# Substitutions in a nanobody against a DUF4375 domain-containing protein

The target is a DUF4375 domain-containing protein from Archangiaceae: MSEKRFLREEPLPEEWEGRRVGLLDALCYVRHQLSLGRGLWFTTGAETVESLFVFINGWTANSQFNARFNEGQDQDWMDFLDWLRDIKKELPDEGWHVKYLRDCQGDHEQAARKFLDFVAEYVDLMRAAP

The starting nanobody, numbered sequentially along its chain like the target, is: QVQLVESGGGVVQTGDSLMLSCTVSGHVGDTPLTGWFRQTPRKQREFVAAISLSGRLKIYGNSVKGRFTVSRDNAKNMVYLRMNSLKPEDTAVYFCAVIDYGDPSTPGGGTKYYWGQGTQVTVSS

This is the structural model for those sequences.
């Protein structure tokens, strides 16, 4: 059933208990929810690729406001951004959400999937095929 | 055609250090990652480390962060893996690899992996 659901209405993955959840972990979870047909609404409350962009900015801002002293930076996230910019050439100055929406001819879900697919590609490298 | 030749493998004791080398020859694209994967007989190949052509981006698998260092010498076309604080769990065949992401604007421009033959590292208790 394609009923709208919100993140606050679902238990989080059990494998996250007792550990810090990074932004890449969260984005892989969002990508998985899209594969189940739940749309961006499930996580961001909207259907636009900009809502995902804002969600990410909110995550990083919240991390800084609640930063443990020497742990306010998410190095895996920063390395991912460097990889996306320098290797994939897919982090333009205008913002990925603008470019990807154009690349996907105005299809917001496909633009979000494009970004989340890069996240998955990077994470898969880090966890290395098996 | 890309050719990768590893060297420096061997048998060492727990806690030892070892350095692997990879000679990279042939033409790769403009933005490759070059690095190291490892495999034991019962497991799929595991990512170890990679370095960008400029050397500015270095990426490590979680099991080796803080213990292994990837580096390169472009004048010699060499990529290195310095392995410190070795454990029996690090025992594997180590493969040098090039990940060539290609140019998506060209036909057939998908990601390509090039592999070396591998070099054995064995860490004794």

Every structure and outcome here is a computational prediction, and none comes from a binding measurement.

## Trial 1: L57I

What does L57I do to the parent sequence, the best design so far? Predicted affinity falls sharply. The binder's L57, in CDR2, rests against the target's helical residues D82 and W83, while the isoleucine variant has no reliable placement. Both side chains are hydrophobic, but isoleucine branches closer to the backbone, so shape may matter here.

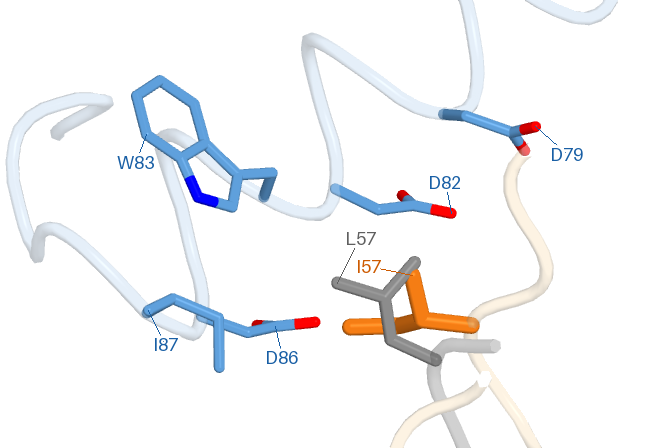
L57I beside target D82, W83 and D86, with the old side chain gray, the new one orange and target residues blue. Dashes in these pictures mark polar contacts in a single prediction; the text counts only contacts that most of the models share.

## Trial 2: L57I+I59W+T111N

And if I59W and T111N accompany L57I? The result is a large fall in predicted affinity. In the parent sequence, CDR2's I59 lies against target Y122 and M126, and CDR3's T111 grazes target E121. The variant cannot be positioned with confidence. Tryptophan might crowd the site, but L57I is damaging alone, so we learn little about its companions.

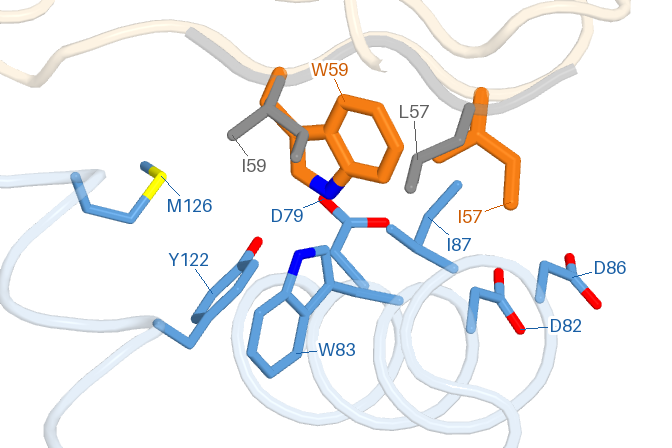
L57I and I59W laid onto the earlier design's pose, near target W83, Y122 and M126.

## Trial 3: L33S+Y101R+T111P

How does the binder take L33S+Y101R+T111P? Its predicted affinity drops steeply, and its position becomes uncertain. CDR1's L33 normally covers target I87, while CDR3's Y101 hydrogen-bonds to target W83 and nestles against W83, I87 and K88. Serine offers less hydrophobic surface, arginine brings positive charge near a lysine, and proline restricts CDR3. Any of these could contribute.

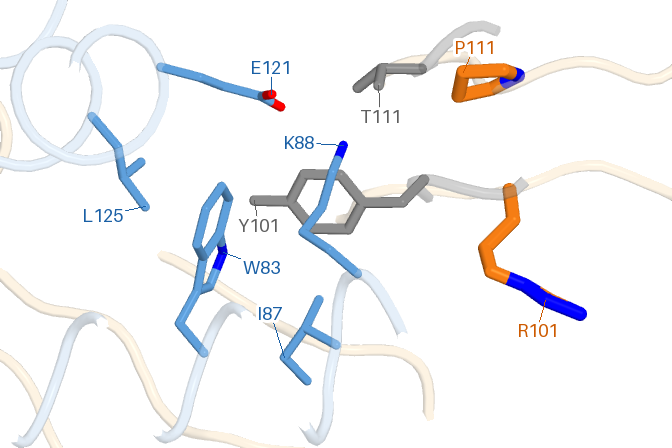
Y101R and T111P laid onto the earlier design's pose, near target W83, I87, K88 and E121.

## Trial 4: K58T

Does K58T make a difference? Yes, predicted affinity falls a long way. The binder's K58, in CDR2, only brushes target D79, yet the threonine variant has no dependable binding mode. Losing a positive charge near an acidic helix could matter, but so faint a contact does not explain the size of the effect.

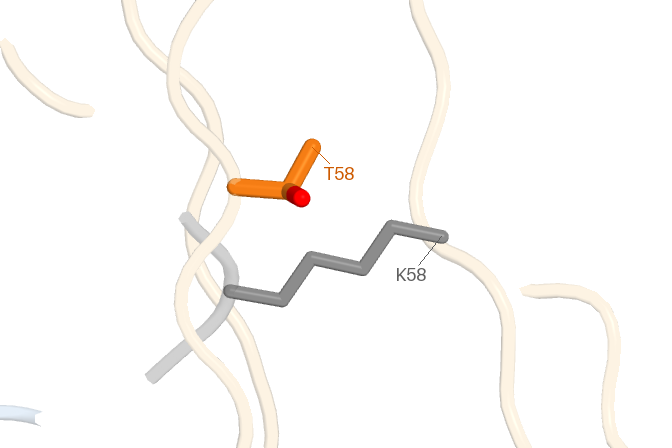
K58T, with no target residue close enough to be drawn.

## Trial 5: T31N+S52N+Y101F

What should we expect from T31N+S52N+Y101F? Predicted affinity is far lower, with no trustworthy arrangement of the complex. In the parent sequence, CDR1's T31 hydrogen-bonds to the backbone of target I87, and CDR2's S52 just reaches the same residue. Phenylalanine keeps the ring of the binder's Y101 but lacks its hydroxyl, which may cost the hydrogen bond to target W83. The accompanying asparagines keep us from isolating that effect.

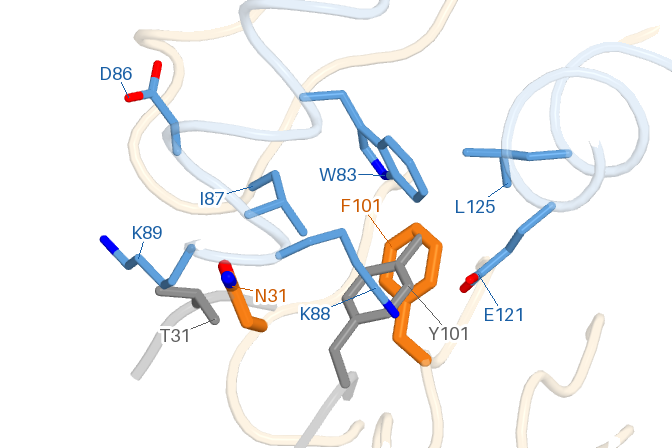
Y101F and T31N near target W83, I87, K88 and K89.

## Trial 6: T31F+L33I+I99S

Where does T31F+L33I+I99S take us? It brings a steep fall in predicted affinity and leaves the binder's placement unresolved. Phenylalanine has no hydroxyl to replace that of T31 near the target's I87 backbone, and L33I reshapes the side chain covering I87. In CDR3, serine replaces I99, which lightly touches target L125. Their separate effects are unknown.

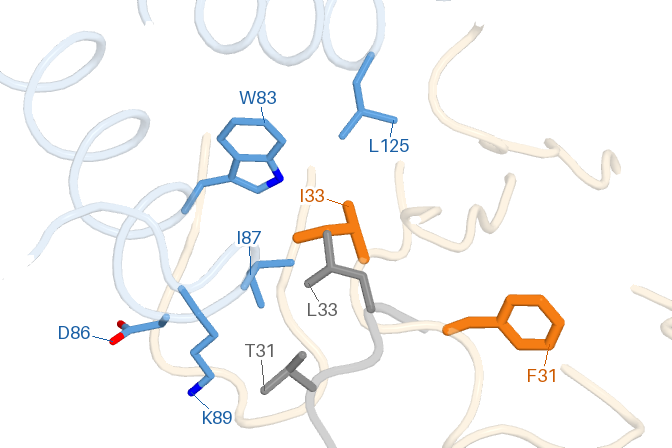
L33I and T31F near target D86, I87 and K89.

## Trial 7: I59T

What happens with I59T alone? Predicted affinity falls heavily. The binder's I59 sits against target Y122 and M126, whereas the threonine variant finds no convincing position. Threonine branches like isoleucine but is smaller and polar, which suggests that this aromatic and methionine surface needs a well-fitted hydrophobic partner.

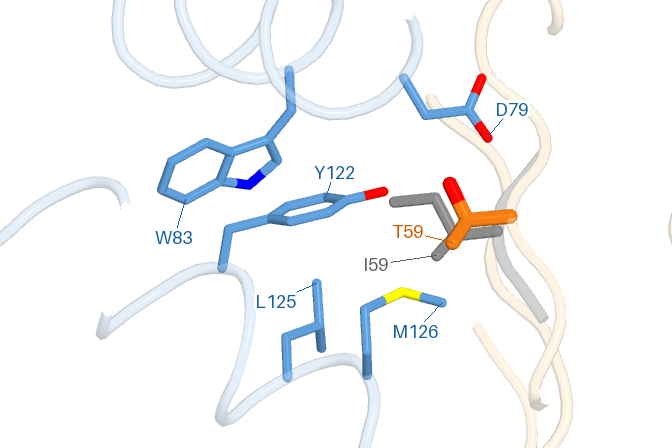
I59T beside target Y122, L125 and M126.

## Trial 8: L33D+S52Y+Y101R

How does L33D+S52Y+Y101R compare with the parent sequence? It is far lower in predicted affinity and cannot be placed reliably. All three binder positions border target I87. Charged side chains replace L33 and Y101, and a bulky ring replaces the small S52. A hydrophobic patch plausibly resists both charge and crowding, though no one substitution can be singled out.

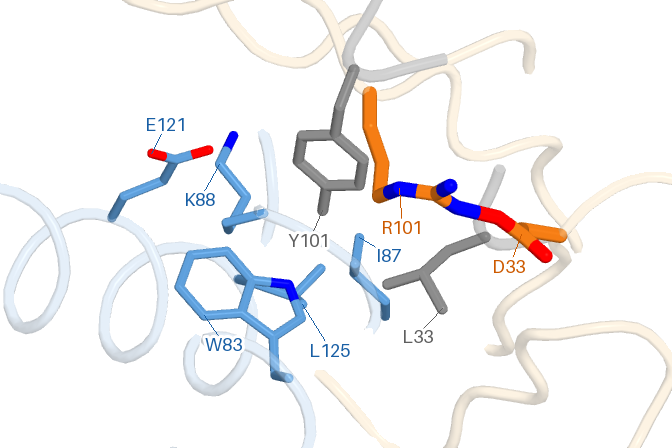
Y101R and L33D near target W83, I87 and K88.

## Trial 9: I99L

What about I99L? Predicted affinity plunges. The binder's I99 makes only glancing contact with target L125, and with leucine the whole complex becomes uncertain. That contact does not account for the result. Isoleucine may help support the conformation of CDR3.

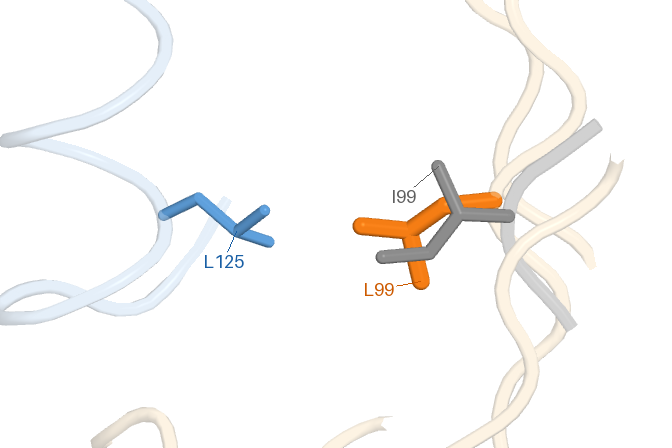
I99L beside target L125.

## Trial 10: P32Y

What follows from P32Y? Predicted affinity rises greatly, and this variant becomes the parent sequence. CDR1's P32 has no persistent target contact, and the tyrosine only skims target I87.

The main gains lie elsewhere. The binder's D30 forms a salt bridge with target K89, its P104 settles against K89, and its T111 hydrogen-bonds to target E121. Proline constrains the backbone, so replacing it may let CDR1 and the neighbouring CDR3 sit more favorably.

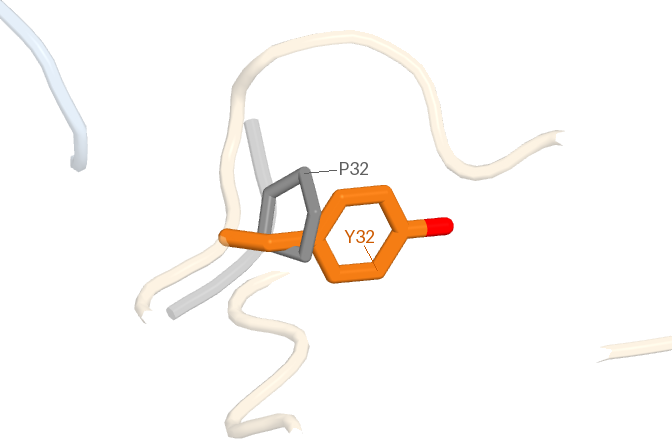
P32Y, with no target residue close enough to be drawn.

## Trial 11: V28T

Does V28T shift the balance? Predicted affinity stays about level, and the parent sequence is kept. Neither valine nor the similarly sized threonine makes lasting target contact from this CDR1 position. The hydrogen bond from binder T111 to target E121 disappears, suggesting that it contributes little.

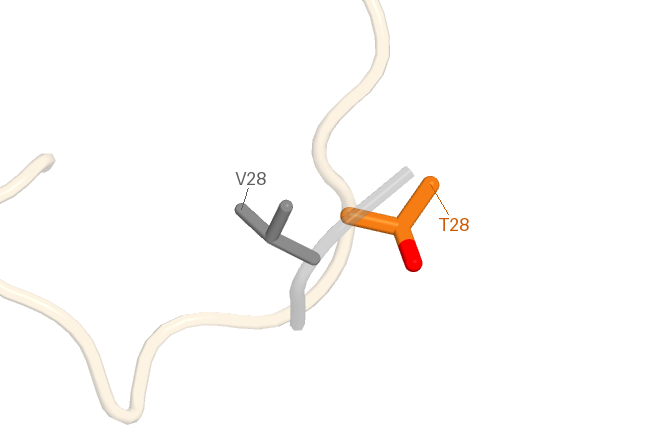
V28T, with no target residue near enough to be shown.

## Trial 12: I59M+I99K+Y101W

How does I59M+I99K+Y101W fare? Predicted affinity falls far below that of the parent sequence, and no clear binding mode emerges. By now the binder's I59 contacts target D79, Y122 and M126, and its I99 rests against target L125. Methionine is more flexible than isoleucine, lysine puts charge beside a leucine, and tryptophan is larger than Y101 and lacks its hydroxyl. Each could disturb the fit around target W83 and L125.

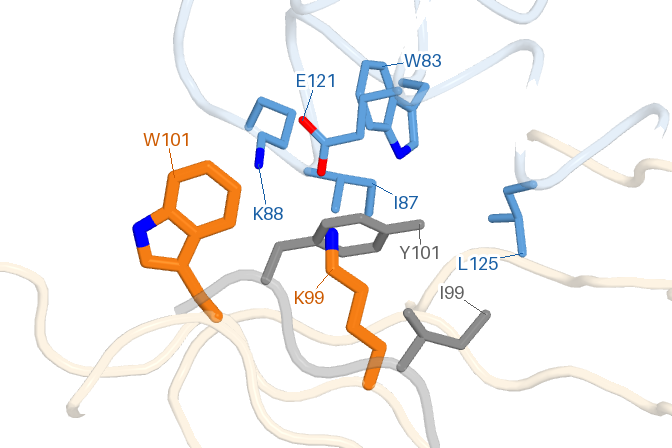
Y101W and I99K laid onto the earlier design's pose, near target W83, I87 and L125.

## Trial 13: V28T+G29S+Y113R

What if V28T comes with G29S and Y113R? Predicted affinity rises, and all three are carried into the new parent sequence. Binder positions 28 and 29 have no consistent target contact before or after. In CDR3, Y113 lies against target P130, whereas arginine only brushes target L125 and A129.

Elsewhere, the binder's P104 moves from target K89 to K88, where it also makes a backbone hydrogen bond, and S105 meets target E90. Binder L57 loses a contact with target D79, and T111 loses its bond to E121. A better-seated CDR3 may explain the gain. V28T alone changes little, which points toward G29S, Y113R or the combination.

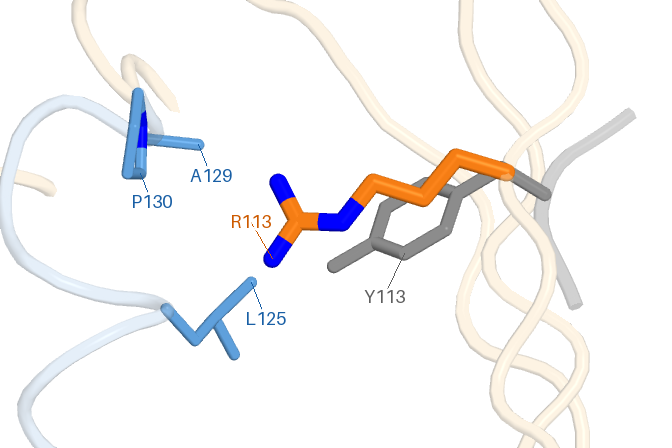
Y113R near target L125, A129 and P130.

## Trial 14: T31F+I59V+R113F

What comes of T31F+I59V+R113F? There is a large fall in predicted affinity, and the binder's location is left in doubt. Its T31 now only grazes target I87 and K89, and R113 is similarly peripheral; both become bulky aromatics. Valine shortens the side chain facing target Y122 and M126. That fits the idea that position 59 needs a close fit, but either phenylalanine could also be responsible.

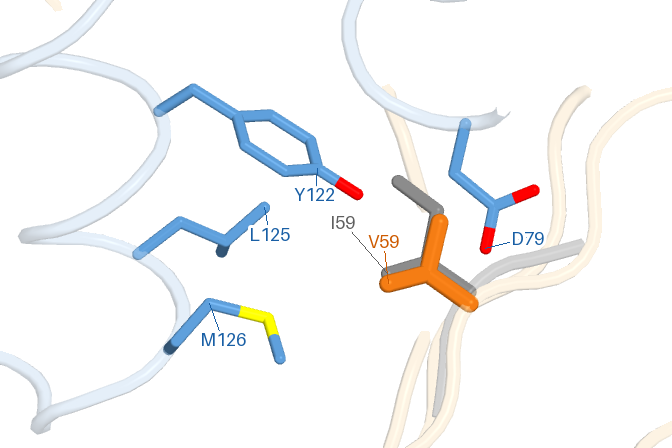
I59V beside target Y122, L125 and M126.

## Trial 15: Y101S+P104G+P107F

What is the effect of Y101S+P104G+P107F? Predicted affinity falls markedly, so the parent sequence stands. This CDR3 variant can still be placed on the target. Serine at 101 makes a backbone hydrogen bond to target K88 but gives up the tyrosine's bond to W83 and its packing against W83, I87, K88 and E121. Glycine at 104 loses the proline's hold on K88. Phenylalanine at 107 keeps contact with target D117 and F118 but not K114.

The binder's R113 gains a hydrogen bond to the backbone of target D124, while S105 leaves target E90 and G108 loses its backbone bond to E121. Removing the tyrosine ring and both rigid prolines probably loosens the loop, though their shares cannot be separated.

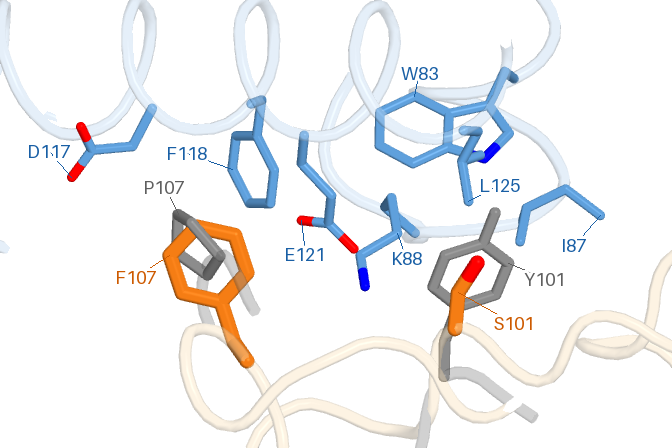
Y101S and P107F near target W83, I87, K88, D117 and F118.

## What does this target want from a binder?

The best design carries V28T+G29S+P32Y+Y113R. Its predicted affinity is far above that of the start, and its interface is modelled with moderate confidence.

Its sequence is: QVQLVESGGGVVQTGDSLMLSCTVSGHTSDTYLTGWFRQTPRKQREFVAAISLSGRLKIYGNSVKGRFTVSRDNAKNMVYLRMNSLKPEDTAVYFCAVIDYGDPSTPGGGTKRYWGQGTQVTVSS

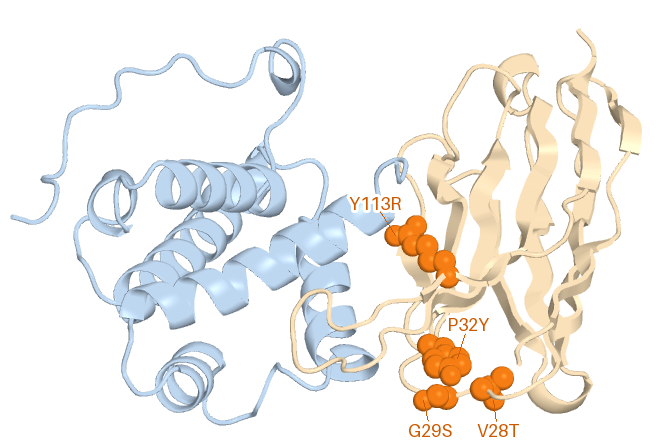
The final complex, with the target pale blue, the binder pale orange and side chains that differ from the start as orange spheres.

The predictions favor a closely fitted hydrophobic centre. The binder's L33 covers target I87, L57 meets D82 and W83, I59 meets Y122 and M126, and framework F47 lies against L125 and M126. Tyrosine at binder position 101 supplies both a ring for packing and a hydrogen bond to target W83. Every variant replacing it loses predicted affinity, although each carries other substitutions too.

Around that centre, the modelled interface pairs opposite charges: binder D30 with target K89, and binder K65 with target D76. CDR3 adds P104 against target K88, S105 against E90, P107 against K114, D117 and F118, and a backbone hydrogen bond from G108 to E121.

The predictions argue against L57I, K58T, I59T and I99L, each costly alone, and more tentatively against charged or small polar residues at binder positions 33 and 101. They favor keeping the central side chains and adjusting the loops around them, most clearly with tyrosine in place of proline at position 32.